# Substitutions at a minibinder's interface with a bacterial DUF4878 protein

The target was a bacterial DUF4878 domain-containing protein, possibly just one domain of it.

Target sequence: MKISRLKTKITLLSSLFLLLISCGHRNSPEGVAEEFLFRYFIELNQRGALELSTGLATDKLNKEIELTQNIRMLPNLDLAQHKPFLDYELVNRQNRGENSVTFFYDVTIESKNGEDYKRELILTTILLNDEWKVNNFDTFLK

Starting binder sequence: DDILDDYDPDDPDDPPIVSLSDSDTGASVHIMLPRGGSKTYRKAIRKAKERGLTEEEGIVELVTALLEKNYPIVYFIFKND

All structures and binding effects here were computed, not measured, and would need confirming by experiment.

## The binder loop beside target His82

In step 1, the Ile73Asn variant was predicted to bind more tightly than the starting design and became the incumbent. Binder Ile73 had rested against target His82, whereas the asparagine kept no steady contact. The pose shifted, and the binder loop appeared to slide by one residue: Val74 gained a backbone hydrogen bond to target His82, and Tyr75 moved onto target Lys83 and Pro84. This new register may have outweighed the contacts lost with target Glu64 and Tyr117.

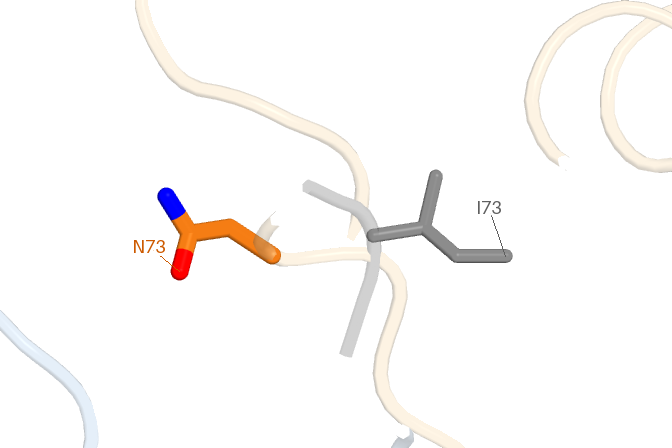
Ile73Asn with the old binder laid onto the new pose, the old side chain gray and the new orange; target residues, blue in close-ups, are too distant to appear here. These views use one predicted model apiece and draw its polar contacts as dashes; only those that persist from model to model count as bonds in the text.

When Leu67Gln/Asp81Thr was modeled in step 2, the complex was strongly destabilized, and the binder could not be placed reliably. Binder Leu67, on the second helix, had nestled against target Leu74, Leu77 and His82, while terminal Asp81 only grazed the target. A polar amide on that greasy patch seemed the likelier problem, though neither substitution was tested alone.

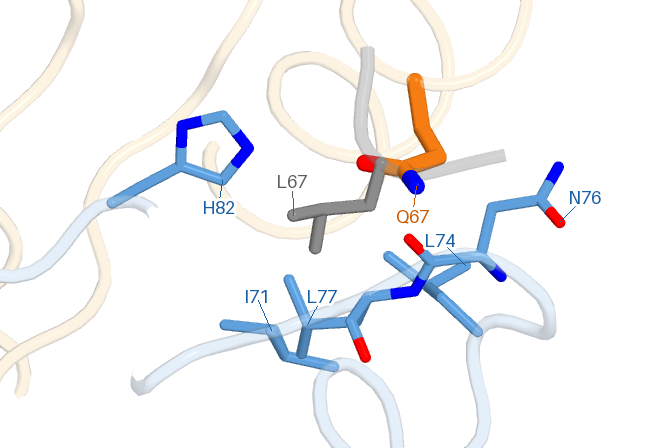
Leu67Gln with target Ile71, Leu74, Leu77 and His82.

Predicted affinity for Tyr75Lys, step 3, fell sharply. The binder's tyrosine had lain across target His82, Lys83 and Pro84; the lysine met target Leu74 instead, in a different pose. A flexible, charged chain probably could not replace the ring's broad packing surface.

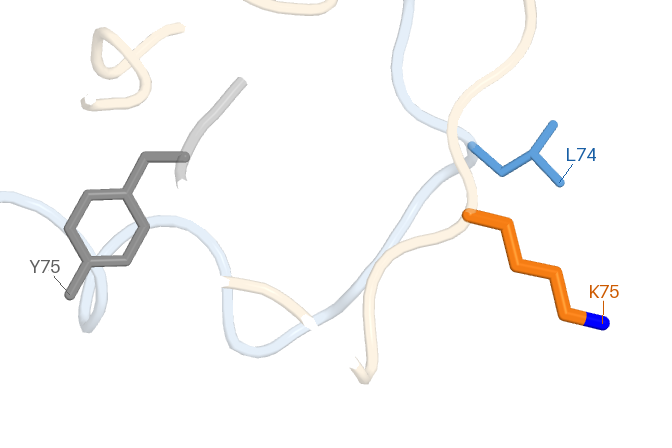
Tyr75Lys with target Leu74, the old binder laid onto the new pose.

In step 4, Phe76Val/Asp81Ser was predicted to bind far less tightly than the incumbent. Binder Phe76 had sat among target Ile71, Leu79 and His82, its backbone hydrogen-bonded to that of His82. Valine may have been too short to fill this site, but with no dependable structure and Asp81 also changed, the cause stayed uncertain.

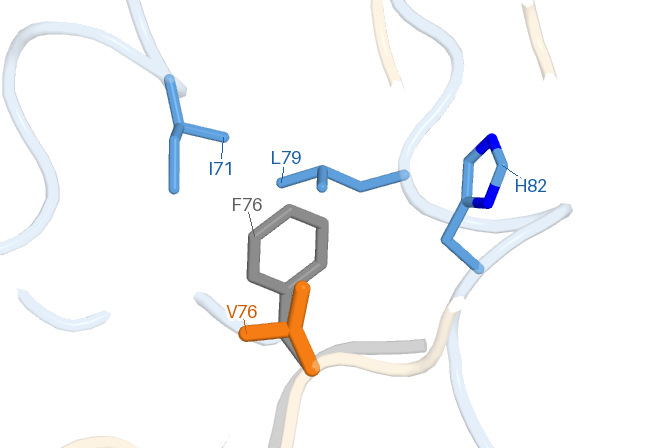
Phe76Val with target Ile71, Leu79 and His82.

When Phe76His was modeled alone in step 5, the complex was greatly destabilized and had no settled arrangement. Histidine kept a ring but was smaller and more polar, suggesting that the site by target Ile71 and Leu79 needed a nonpolar occupant.

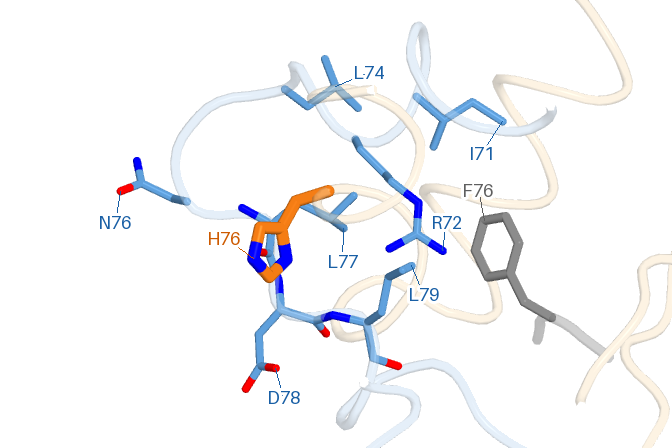
Phe76His laid onto the earlier pose, with target residues including Ile71, Leu77 and Leu79.

## The binder's strands and tail

Predicted affinity for Thr25Ile/Ala27Tyr/Phe78Trp/Asp81Glu, step 6, dropped steeply. Binder Thr25 and Ala27 had both touched target Lys63, and Phe78, in the tail, had contacted target Leu44, Gln46, Glu64 and Thr68. Every replacement was larger, so crowding was plausible, but no trustworthy pose emerged to show it.

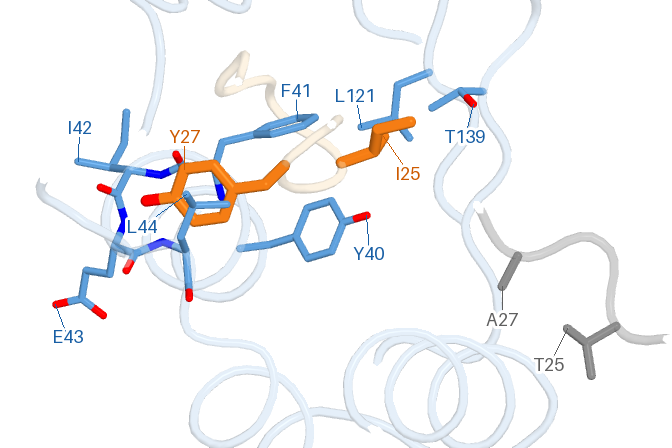
Ala27Tyr and Thr25Ile laid onto the earlier pose, with target residues including Tyr40, Phe41 and Leu44.

In step 7, Leu20Ile/Phe78Asp/Asn80Gln was expected to bind much more weakly than the incumbent, and its placement was unresolved. Binder Leu20, on the first strand, had leaned on target Leu67, and binder Asn80 had hydrogen-bonded to target Glu64 and Thr139. Aspartate at binder position 78 would both remove a ring and bring negative charge near target Glu64, though any of the substitutions could have contributed.

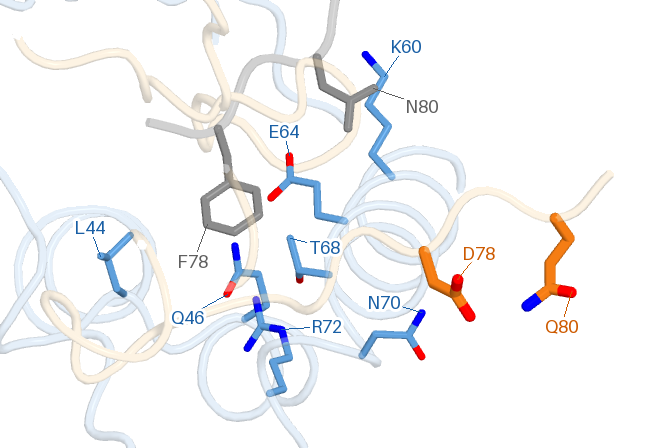
Phe78Asp and Asn80Gln laid onto the earlier pose, with target residues including Leu44, Gln46, Glu64 and Thr68.

## The second helix and the loop beyond it

When Thr64Val/Pro72Lys was modeled in step 8, the complex was stabilized, and both substitutions were carried forward. Binder Thr64 had contacted target Leu74; valine, with a methyl in place of the hydroxyl, reached target Ile71 as well. Binder Lys72 merely brushed target His82, while binder Met32 regained target Tyr117. Better hydrophobic packing was a reasonable explanation, although removing the proline may also have eased the loop.

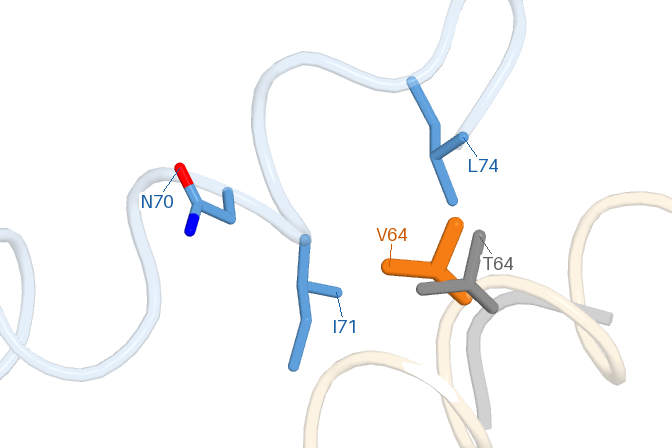
Thr64Val with target Asn70, Ile71 and Leu74.

Predicted affinity for Pro16Thr/Ile77Pro, step 9, went far down, leaving no credible pose. Binder Pro16 had lacked a steady contact, while Ile77 had lain against target Pro84 and Ile109. Both substitutions altered backbone freedom, and their effects could not be separated.

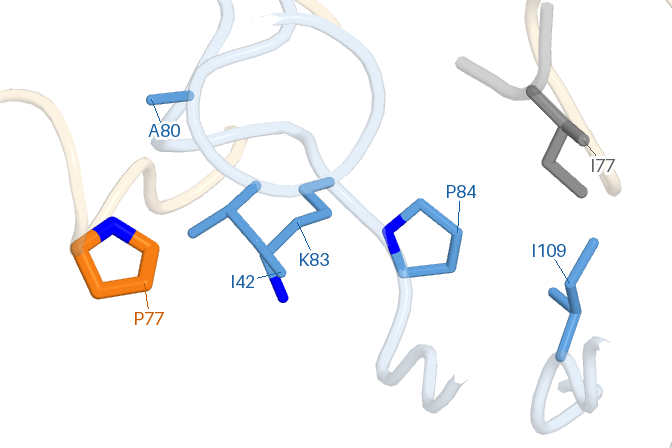
Ile77Pro laid onto the earlier pose, with target residues including Lys83, Pro84 and Ile109.

In step 10, Leu67Trp was predicted to bind about as tightly as the incumbent and was not kept. The tryptophan preserved contact with target Leu74, Leu77 and His82 and added a hydrogen bond to the backbone of target Pro75. Losses elsewhere, including the salt bridge from binder Asp22 to target Lys63, may have canceled the gains.

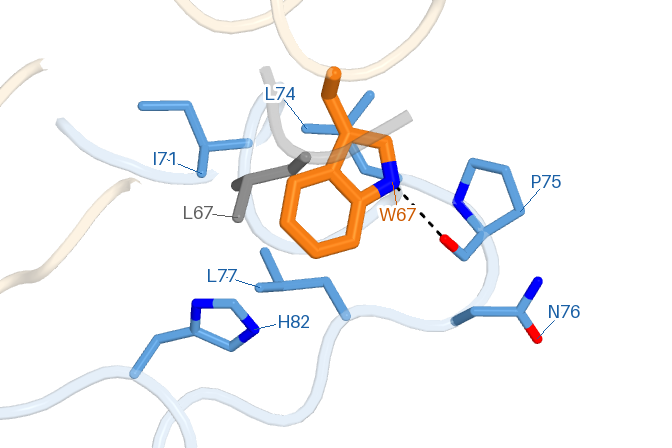
Leu67Trp with target Leu74, Pro75, Leu77 and His82.

When Val64Leu/Leu67Thr/Glu68Val was modeled in step 11, the complex was severely destabilized and its geometry became uncertain. All three original binder residues had gathered around target Leu74. Reshaping them together probably spoiled that fit, even though two of the replacements were hydrophobic.

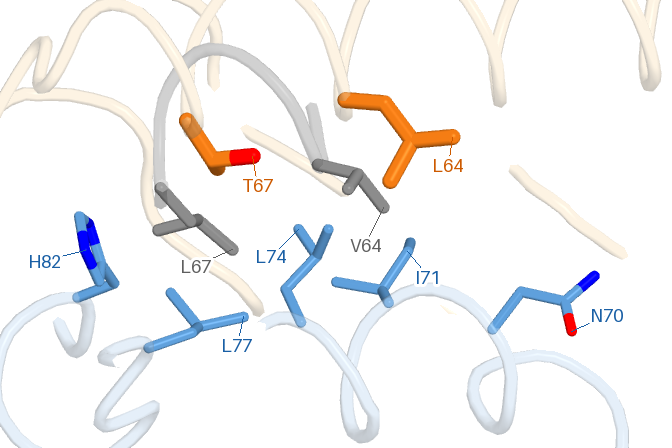
Val64Leu and Leu67Thr with target Ile71, Leu74, Leu77 and His82.

Predicted affinity for Asp24Glu/Thr40Ala/Ile77Pro, step 12, went up, making it the incumbent. Binder positions 24 and 40 had no steady contacts before or after. Pro77 gave up target Pro84 and Ile109 and only skimmed target Tyr40 and Leu44. As the pose shifted, binder Ala27, Val29 and Glu56 gained target Lys60, Glu64 and Leu67, respectively, while the Asp22 salt bridge was lost. The same proline had accompanied a large predicted loss in step 9, so its effect apparently depended on its companions, in a way the contacts did not explain.

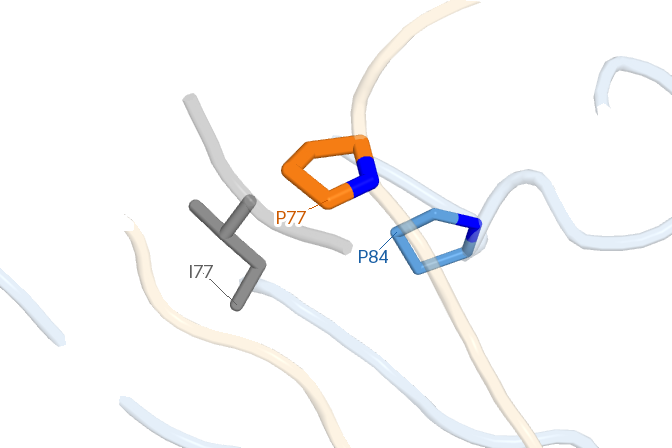
Ile77Pro with target Pro84, the old binder laid onto the new pose.

In step 13, Val60Arg/Val63Tyr/Val74Asn/Asp81Gln was predicted to bind far less tightly than the incumbent, with no clear binding mode. Binder Val60 and Val63 had flanked target Ile71, and Val74 had bonded through its backbone to target His82. Binder Asp81 by now formed salt bridges with target Arg47 and Arg72. Both the added bulk on the helix and the lost side-chain charge on the tail could have hurt.

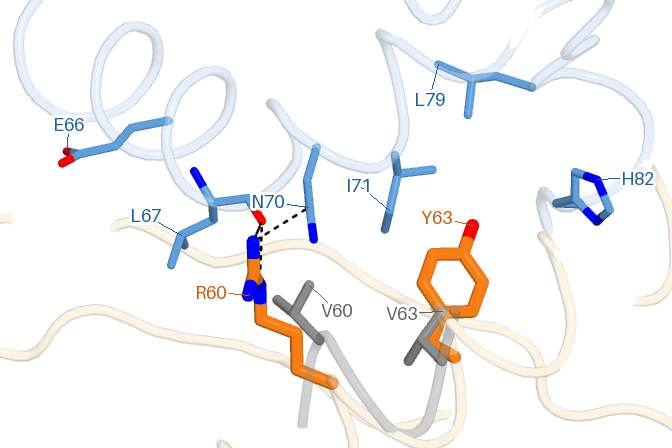
Val60Arg and Val63Tyr with target residues including Leu67, Asn70 and Ile71.

## The strand face and the C-terminal loop

When Phe76Tyr was modeled in step 14, the complex was markedly destabilized. The binder's phenylalanine had engaged target Ile71, Leu79 and His82, but the tyrosine held no lasting contact. The pose shifted, and binder Val74 lost its hydrogen bond to target His82. As with histidine, the site seemed to reject polarity, though the hydroxyl's extra length may also have mattered.

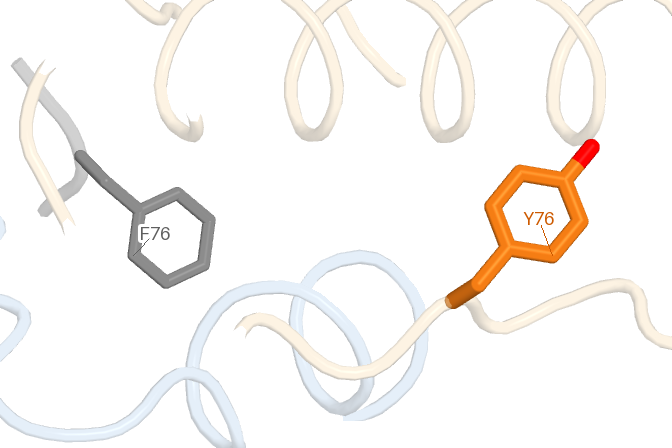
Phe76Tyr with the old binder laid onto the new pose and no target residue near enough to draw.

Predicted affinity for Asp22Asn/His30Pro, step 15, plunged, and no reliable complex emerged. Binder Asp22 had touched target Lys63, and binder His30 had touched target Arg119. Proline lacks the amide hydrogen used in strand pairing, so it may have disrupted the second strand, though it was not tested alone.

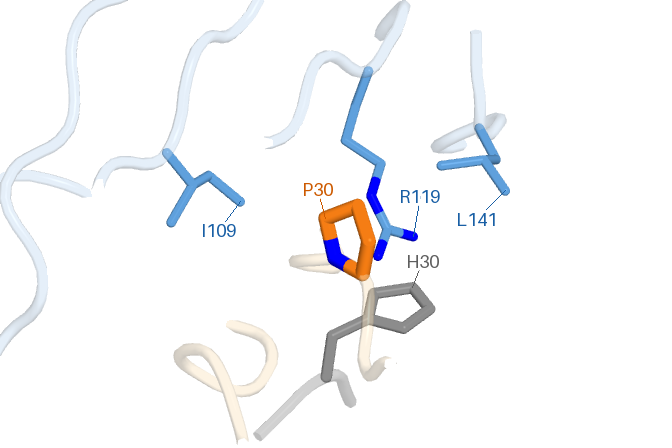
His30Pro laid onto the earlier pose, with target Ile109, Arg119 and Leu141.

In step 16, Ser21Ile/Val29Tyr/Tyr71His/Tyr75Asn was expected to bind much less tightly than the incumbent and could not be positioned with confidence. Binder Ser21 and Tyr71 had been peripheral, but Val29 had rested on target Glu64 and Thr68, and Tyr75 had spanned target His82, Pro84, Ser111 and Lys112. Losing that ring was one likely cause, consistent with step 3; crowding at position 29 was another possibility.

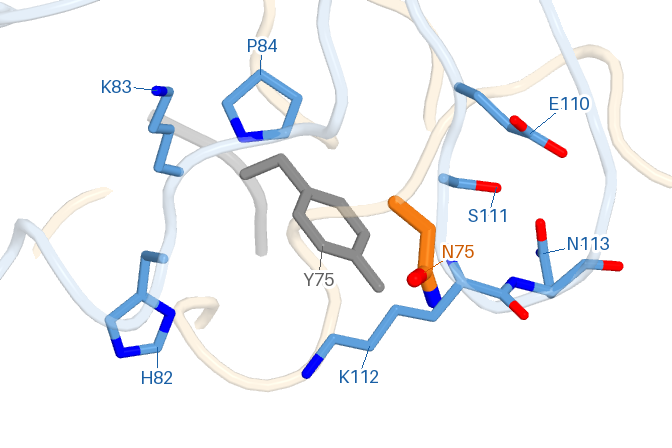
Tyr75Asn laid onto the earlier pose, with target residues including His82, Pro84, Ser111 and Lys112.

When Pro16Leu/Glu68Arg/Phe76Met/Lys79Arg was modeled in step 17, the complex was stabilized, and all four substitutions were kept. Binder Met76, flexible and nonpolar, lay against target Leu79 and His82 and retained the backbone bond, though it no longer reached target Ile71. Binder Arg79 preserved the lysine's contacts with target Leu44 and Asn45, adding a hydrogen bond to Asn45 and a backbone one to target Arg72. Binder Leu16 lost the proline's contact with target Tyr117, and position 68 stayed marginal. The new hydrogen bonds may have helped, but no substitution was isolated.

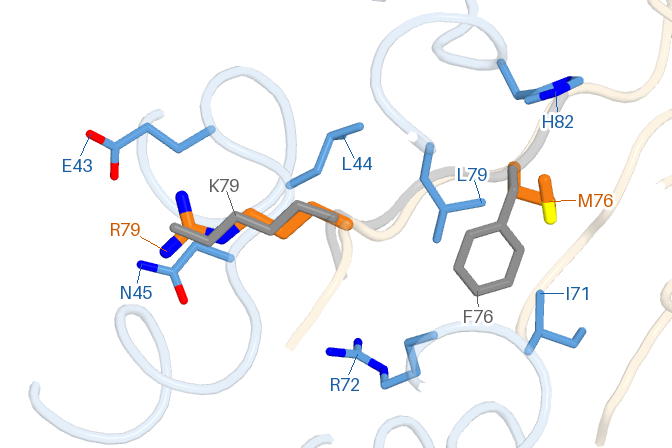
Phe76Met and Lys79Arg with target residues including Leu44, Asn45, Arg72, Leu79 and His82.

Predicted affinity for Tyr71Arg/Met76Phe/Pro77Ile/Arg79Lys, step 18, fell heavily, so the incumbent stood. Binder Phe76 recovered target Ile71, Ile77 returned to target Pro84 and Ile109, and position 71 remained peripheral. Binder Lys79, however, left target Leu44, Asn45 and Arg72 and ended up beside target Arg119. The lost hydrogen bonds and neighboring positive charges probably outweighed the recovered packing.

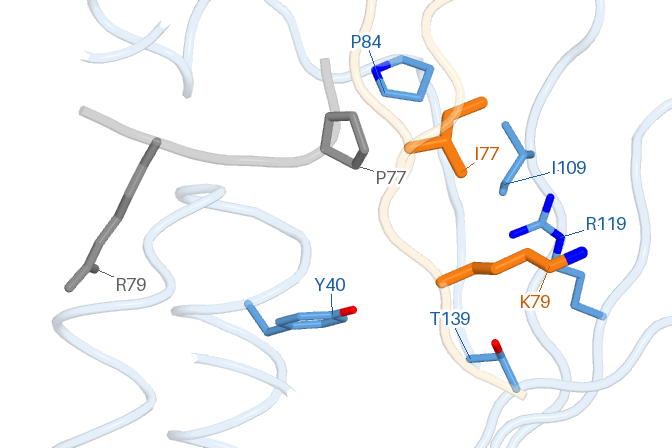
Arg79Lys and Pro77Ile with target residues including Pro84, Ile109 and Arg119, the old binder laid onto the new pose.

## The interface as a whole

The best design came from step 17 and was predicted to bind far better than the start. It carried Pro16Leu/Asp24Glu/Thr40Ala/Thr64Val/Glu68Arg/Pro72Lys/Ile73Asn/Phe76Met/Ile77Pro/Lys79Arg.

Final binder sequence: DDILDDYDPDDPDDPLIVSLSDSETGASVHIMLPRGGSKAYRKAIRKAKERGLTEEEGIVELVVALLRKNYKNVYMPFRND

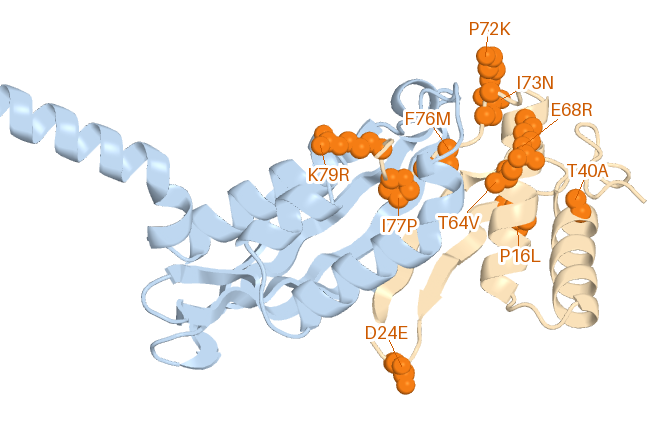
The final complex, target pale blue and binder pale orange, with side chains that differ from the start as orange spheres.

The predictions favored a nonpolar helix face against target Ile71, Leu74 and Leu77, with valines at binder positions 60, 63 and 64 and leucine at 67, where tryptophan was tolerated without gain. On the strands, the best design kept binder Leu20, Ala27 and Val29 along the target helix from Lys60 to Thr68.

The clearest evidence concerned the binder loop beside target His82. There the predictions favored asparagine over isoleucine at 73, backbone hydrogen bonds from 74 and 76, tyrosine at 75, and a sizable nonpolar residue, phenylalanine or methionine, at 76. Less directly, they favored a tail with Pro77, Arg79 against target Leu44 and Asn45, and Asp81 paired with target Arg47 and Arg72. They disfavored lysine at binder position 75 and polar rings at 76. Combined substitutions also suggested avoiding glutamine or threonine at 67, bulky residues at 27, 29, 60 and 63, replacement of Phe78, and proline within the second strand.